The target is an OsmC family protein from Flavobacteriales. Its site is a mostly helical surface, rich in lysine and arginine, and the binder is a 69-residue minibinder that meets it with two helices.

Target sequence: MKVELTRTDHLFQFDVTSENHSVKVTANPAMSAPDAVGFRPMELLLSSLASCLSIDVLNILYKQRQKVESFAVKVEGTRSDQIPSVFTQIELQFELHGEIENAKIQRAIDLGLERYCSVYHSLSPSIRVECSYSLNA

Starting binder: GLSEEERREIREKIRDNIRELKRNIAIYKDLEVDFKAEGNEKELREFLKDFIRDYRYYTRRIAILKGLL

Backbone model:
């Protein structure tokens, strides 16, 4: 697995490319050009955790023969006041609609966190990751 | 013939598919316990058919990729 990062302005805006896709990345607004756009590195970390866990949850729900009609997740990270300012907690709130049993959702989340999410298991174990969900709200 | 870079890329794709096969088998084993505990034989049969389909899918992809080397 390979990515390439190229600076695209005279400050801290980058294109990060993989074989078939790219994303824009930028620094803290205080360091960046006024017109810079992109995800911040710590937002990419949240996004990678959310997407990896969501893929696991959806794959497991599919194998449990549940019918998922819509799926979204809201992610919030809390950072330390130290240097480096690491995440100390990450909260994921799953929002599901469909013909799904509550117990199946909880099982899928638990299996994803415990065994299958490669991004979660690549992170520092000091980060407290908490998941919750709503069904058909 | 294939270049050294092309051979390396194919070997990485083979490793990726083997990882996915192993992961897929592990998930099915975890969920098989749940389906057996529920006692619904029709659902268990459909679940096992899904497993066989996925198993054949990954093993076929791996064989095709190995054949390119």
């Amino acid at each position: 697995m390979k990515v390439e990062l190229t600076r695209t302005d005279h400050l801290f805006q980058f294109d990060v490319t993989s074989e078939n896709h790219s994303v824009k990345v930028t620094a803290n607004p205080a360091m960046s050009a006024p017109d810079a756009v992109g995800f911040r590195p710590m937002e990419l970390l949240l996004s990678s955790l959310a997407s990896c866990l969501s893929i696991d949850v959806l794959n497991i729900l599919y194998k449990q023969r549940q019918k998922v009609e819509s799926f979204a997740v809201k992610v919030e990270g809390t950072r330390s006041d130290q240097i480096p300012s690491v995440f100390t907690q990450i909260e994921l709130q799953f929002e599901l609609h469909g013909e799904i049993e509550n117990a199946k959702i909880q099982r899928a989340i638990d299996l994803g966190l415990e065994r299958y999410c490669s991004v979660y298991h690549s992170l520092s174990p000091s980060i407290r990751v908490e998941c919750s969900y709503s069904l058909n709200a | 013939g294939l270049s050294e870079e092309e051979r390396r890329e194919i070997r990485e794709k083979i490793r990726d598919n083997i990882r996915e096969l192993k992961r897929n088998i592990a998930i099915y084993k975890d969920l098989e316990v749940d389906f057996k505990a529920e006692g619904n034989e029709k659902e268990l049969r459909e679940f096992l058919k899904d497993f066989i389909r996925d198993y054949r899918y990954y093993t076929r992809r791996i064989a095709i990729l190995k054949g390119l080397l």

At the start, binder helix 1 lies against target I60, K63, Q64 and Y116 and forms salt bridges around them, while helix 2 reaches target K63 and R65. All structures and changes in binding described here come from calculation, not experiment. Each mutant is made from, and compared with, the working design, meaning the best so far.

Binder E38, in helix 1, forms a salt bridge with target K104. What does E38R do?

Prediction: The calculation disfavors it. R38 pairs with target E101 but sits near target K104, and that repulsion probably outweighs the new bridge.

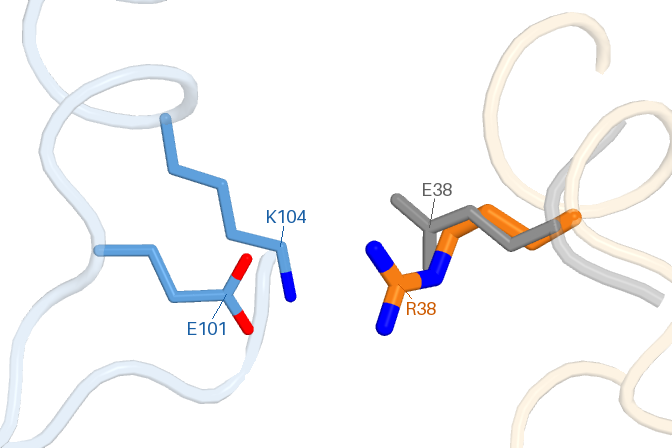
E38R with target E101 and K104; close-ups show the old side chain in gray, the new in orange and target residues in blue. The close-ups each come from a single predicted structure, whose polar contacts are dashed; the description keeps to bonds found in a majority of the models.

Binder D50, in helix 2, forms a salt bridge with target R65. How does D50Q fare?

Prediction: It is favored and joins the working design. Q50 gives up the bridge to rest against target Y62 and hydrogen-bond to its backbone. Glutamine is longer than aspartate and can donate a hydrogen bond, which may explain the gain.

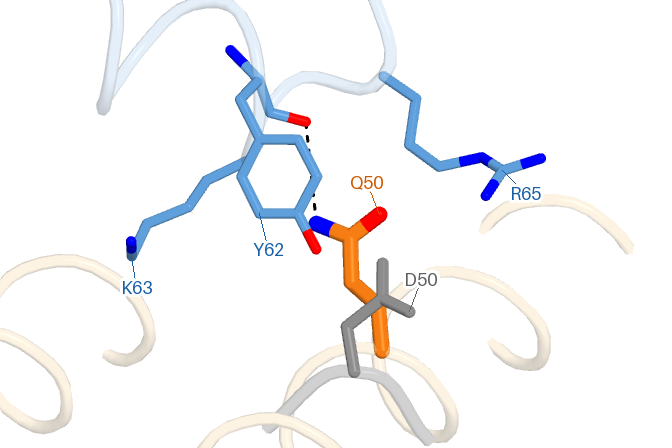
D50Q with target Y62, K63 and R65.

Binder K42, in helix 2, has no lasting contact with the target. Does K42E matter?

Prediction: The calculation is about neutral, so K42 stays. E42 also makes no stable contact, though elsewhere binder R8 comes near the like-charged target K2.

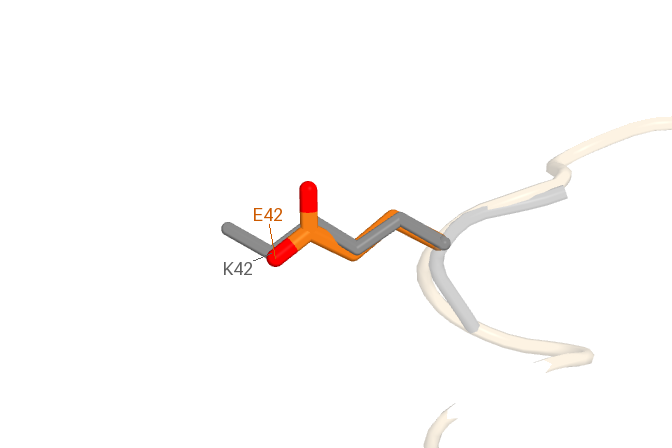
K42E, with no target residue close enough to draw.

In the working design, binder D54 of helix 2 hydrogen-bonds to target Y62. What follows from D54E?

Prediction: Little changes, and D54 is retained. The longer acid forms a salt bridge with target K63 instead, apparently an even trade.

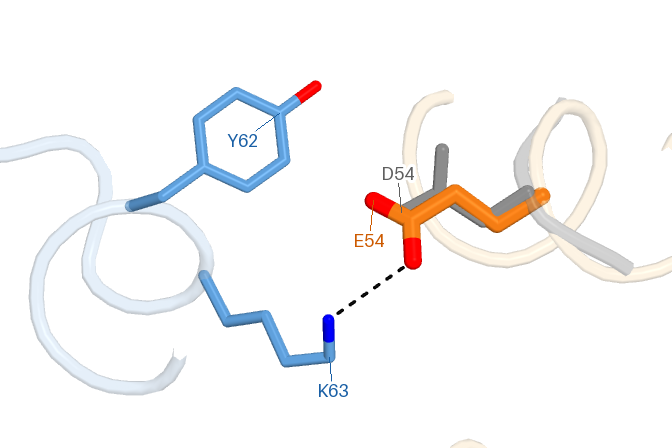
D54E with target Y62 and K63.

Binder I27, in helix 1, nestles against target I60, K63 and Y116, and its backbone hydrogen-bonds to that tyrosine. How is I27F received?

Prediction: It is strongly disfavored. F27 keeps the same partners, but binder Q50 loses its bond to the backbone of target Y62. The bulky ring may shift how the binder sits.

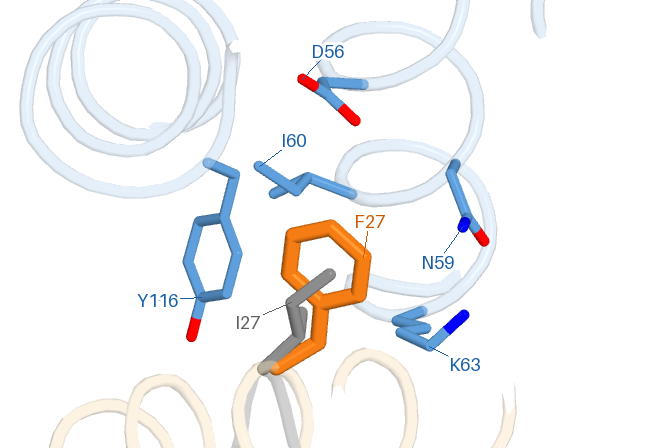
I27F with target D56, N59, I60, K63 and Y116.

Binder R53, in helix 2, only grazes target Y62. What is the effect of R53N?

Prediction: The mutant is neither favored nor disfavored, and is set aside. N53 has no stable target contact, but there was probably little to lose.

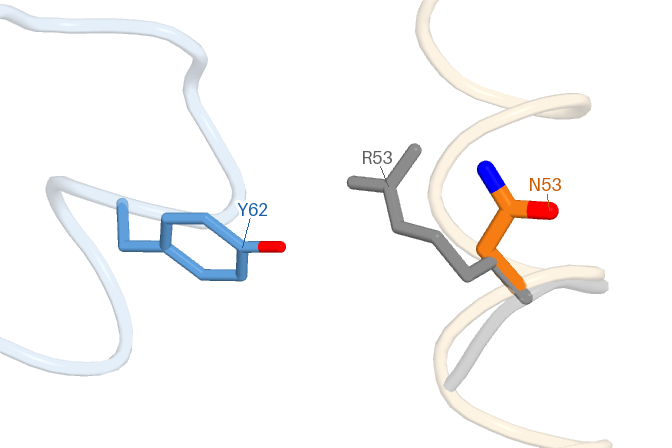
R53N with target Y62.

E38D shortens the binder acid that pairs with target K104. How does it compare?

Prediction: It comes out about level, so E38 stays. The bridge disappears, while binder N24 gains a hydrogen bond to target K63 that may compensate. Losing this bridge seems easier to tolerate than reversing the charge.

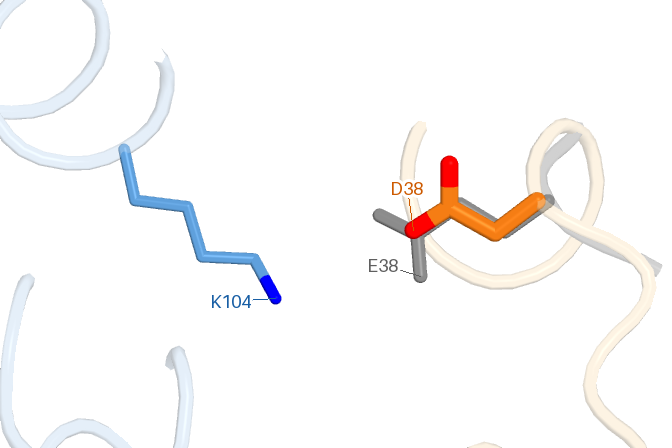
E38D with target K104.

Binder D30, in helix 1, touches target L111, pairs with target R115 and hydrogen-bonds to target Y116. In helix 2, E43 pairs with target R65 and R53 brushes target Y62. What do D30E, E43L and R53L do together?

Prediction: The calculation strongly disfavors them and finds no reliable placement for the binder. Lengthening the closely engaged D30 and removing the E43 bridge could both contribute, but this mutant cannot separate the causes.

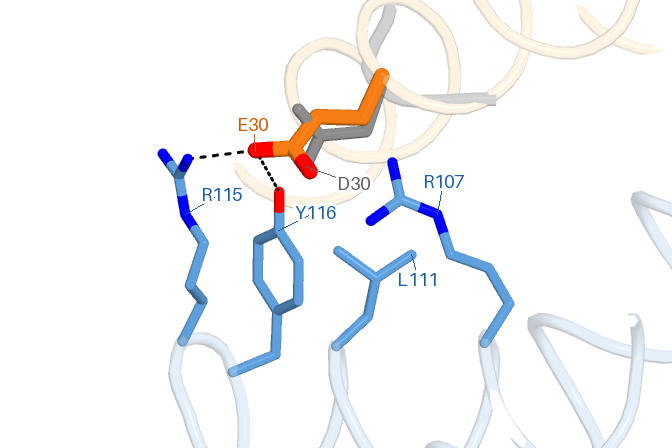
D30E with target R107, L111, R115 and Y116.

Binder D16 and E32 in helix 1, and K42 in helix 2, all lack stable target contacts. What comes of combining D16E, E32Y and K42E?

Prediction: The combination is favored, and all three mutations are carried forward. None of the new residues engages the target, so the contacts do not explain the gain. K42E alone was neutral, and neither of the others is tested alone.

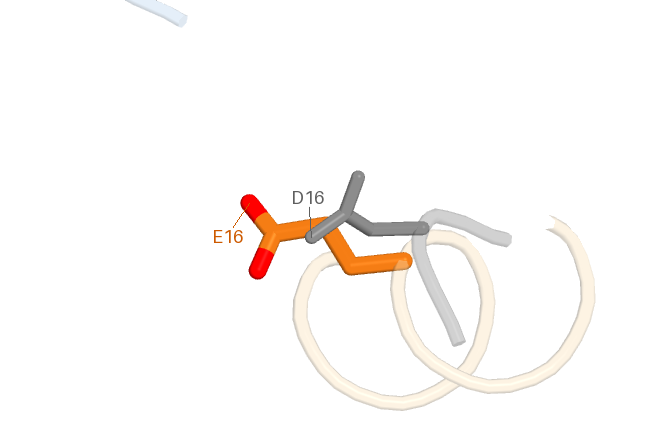
D16E, with no target residue close enough to draw.

Binder E46, in helix 2, lies against target R65. What happens with E46Y?

Prediction: This mutant is strongly disfavored. Y46 still touches target R65, but binder Q50 leaves target Y62 and bonds to the backbone of target K63. Both that rearrangement and the loss of an acid beside arginine are plausible costs.

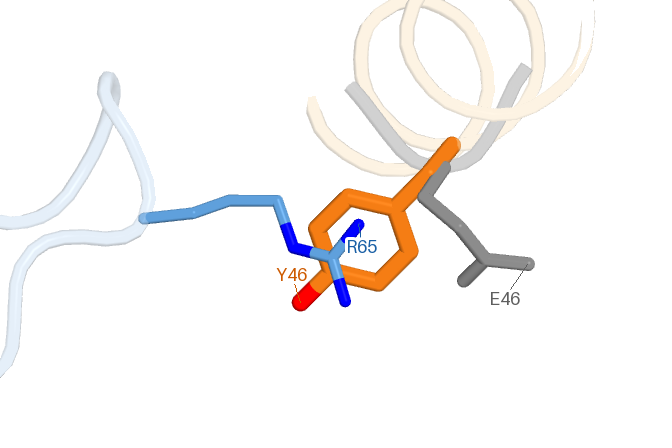
E46Y with target R65.

Binder E43 forms a salt bridge with target R65. What does E43L do alone?

Prediction: The calculation disfavors it. Leucine makes no lasting target contact, so the lost charge pairing is a likely cause.

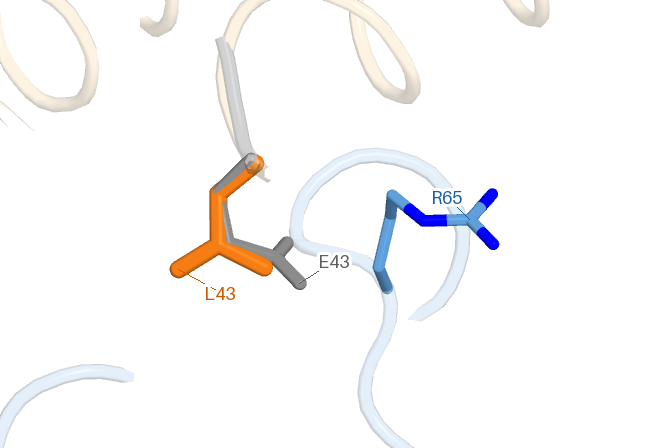
E43L with target R65.

Binder I27 still contacts target I60, K63 and Y116. How does I27F fare in the present working design?

Prediction: It is disfavored again, though less sharply. F27 keeps those contacts, and binder F47 now leans on target K63. The contacts show no obvious loss, but both results suggest that the ring fits less well than isoleucine.

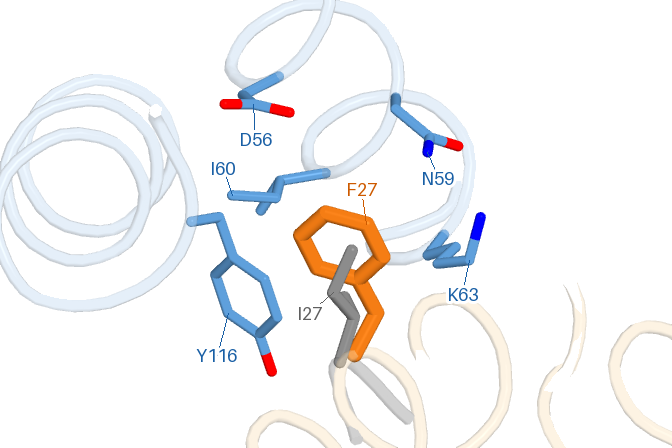
I27F with target D56, N59, I60, K63 and Y116.

Binder L31, in helix 1, sits against target I60, K63 and Q64. In helix 2, E46 touches target R65, and F47 skims target K63 and R65. What is expected of L31K, E46D and F47G together?

Prediction: They are strongly disfavored, and the binder's position becomes uncertain. A charge at the packed position 31 may be costly, and glycine may weaken helix 2, but no single mutation can be blamed.

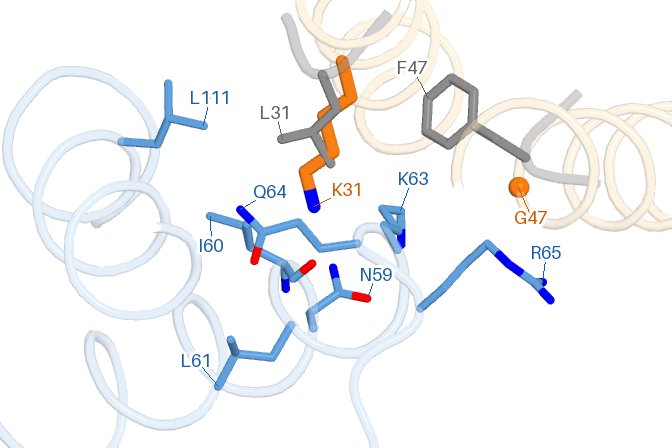
L31K and F47G, laid onto the earlier design's pose, with target N59, I60, L61, K63, Q64, R65 and L111.

Binder E12, in helix 1, has no regular partner on the target. Does E12I make a difference?

Prediction: The calculation shows no real preference, and E12 remains. I12 finds no partner either, while binder R8 approaches the like-charged target K2.

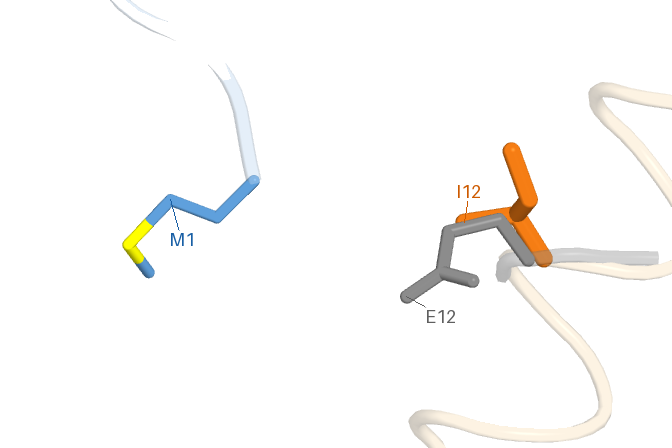
E12I with target M1.

Binder Y28, in helix 1, rests on target K63, L31 meets target I60, K63 and Q64, and F47 grazes target K63 and R65. How do Y28I, L31Q and F47M fare together?

Prediction: The calculation strongly disfavors the set and yields no dependable bound arrangement. Polar glutamine may spoil the packing that leucine supplies, although two aromatic rings are lost at the same time.

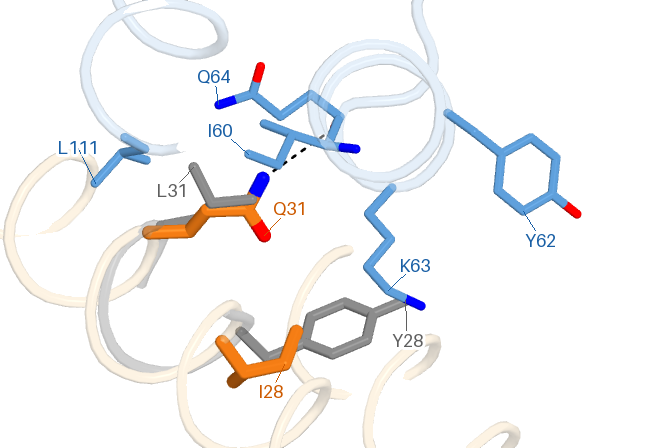
L31Q and Y28I with target I60, Y62, K63, Q64 and L111.

I27V trims the binder side chain that meets target I60, K63 and Y116. What results?

Prediction: The outcome is essentially unchanged, and I27 is kept. Valine loses target I60 but holds the other contacts, including the backbone hydrogen bond. This position seems to accept a smaller branched residue more readily than a large ring.

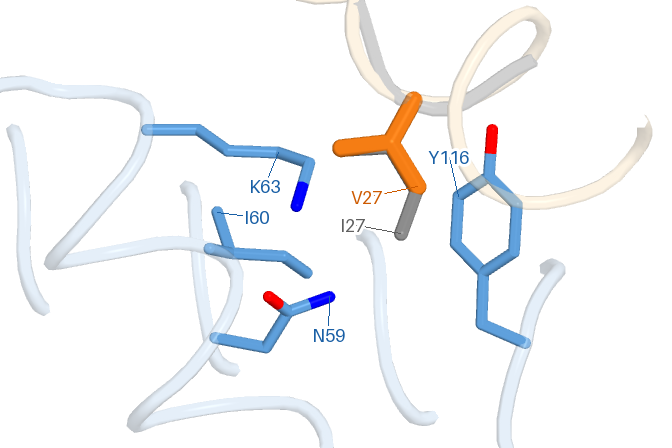
I27V with target N59, I60, K63 and Y116.

Binder R23, in helix 1, pairs with target D56, L31 contacts target I60, K63 and Q64, and E43 pairs with target R65. What do R23M, L31F and E43K do together?

Prediction: They are strongly disfavored, leaving no trustworthy model of the complex. Removing one bridging charge, reversing another and enlarging a packed residue could each matter. Every mutant altering L31 fares badly, but always alongside other mutations.

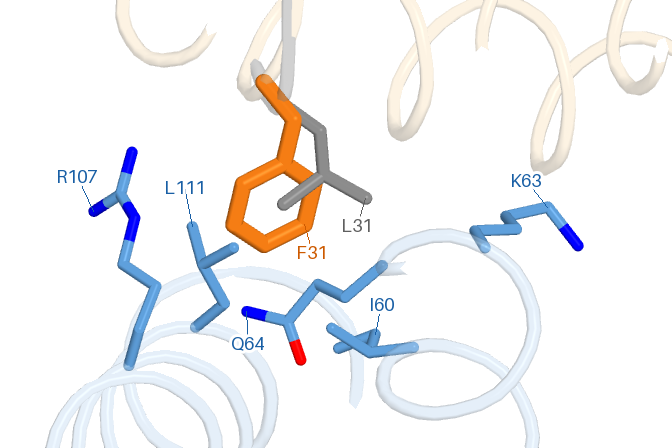
L31F, laid onto the earlier design's pose, with target I60, K63, Q64, R107 and L111.

Binder D34, in helix 1, forms a salt bridge with target R107. How does D34E compare?

Prediction: It is disfavored by the calculation. E34 keeps the bridge and also lies against target R107, so the contacts give no clear reason. Perhaps the shorter acid better matches the spacing.

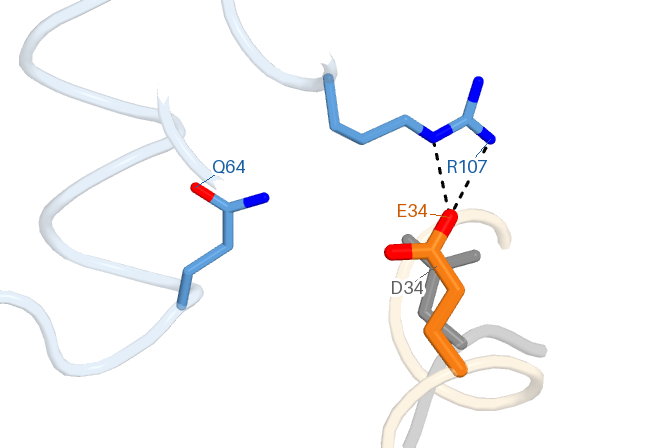
D34E with target Q64 and R107.

Binder K66, near the end of helix 2, makes no persistent target contact. What does K66E do?

Prediction: The calculation favors it, and it enters the working design. E66 itself has no stable target contact. Elsewhere, binder E9 pairs with target K2, binder K13 pairs with target E19, and binder N24 hydrogen-bonds to target N59, while binder E43 loses its bridge to target R65. The effect appears indirect, perhaps because a more negative binder suits this basic site.

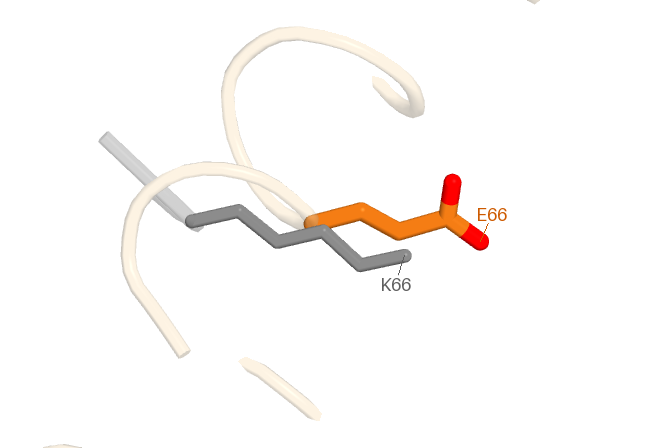
K66E, with the old binder laid onto the new pose and no target residue close enough to draw.

The best design overall carries D16E, E32Y, K42E, D50Q and K66E. The calculation strongly favors it over the start, and its interface is predicted with confidence.

Final binder: GLSEEERREIREKIRENIRELKRNIAIYKDLYVDFKAEGNEEELREFLKQFIRDYRYYTRRIAILEGLL

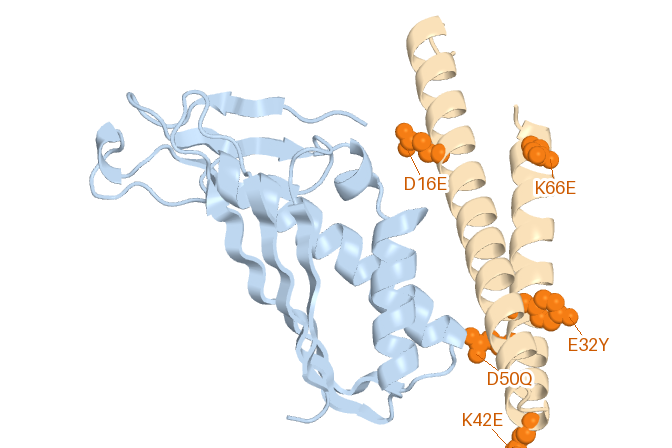
The final complex, with the target in pale blue, the binder in pale orange and side chains that differ from the start as orange spheres.

Against this target, the predictions favor a helix 1 with aliphatic side chains facing target I60, K63, Q64 and Y116: isoleucine or valine at binder position 27, and probably leucine at 31. Around them, the best design keeps complementary charges, with binder R23, D30, D34 and E38 meeting target D56, R115, R107 and K104, respectively. Aspartate is preferred to glutamate at 34, and either acid serves at 38. The evidence for positions 23, 30 and 31 comes only from contacts and combined mutations.

On helix 2, the predictions favor glutamine at 50 for the backbone of target Y62, glutamate at 46 beside target R65, and glutamate at 66, away from the interface. Glutamate is also preferred to leucine at 43, although its bridge is absent from the final model, where it lies near the like-charged target E101. The calculation argues against aromatic rings at binder positions 27 and 46 and against a positive charge at 38.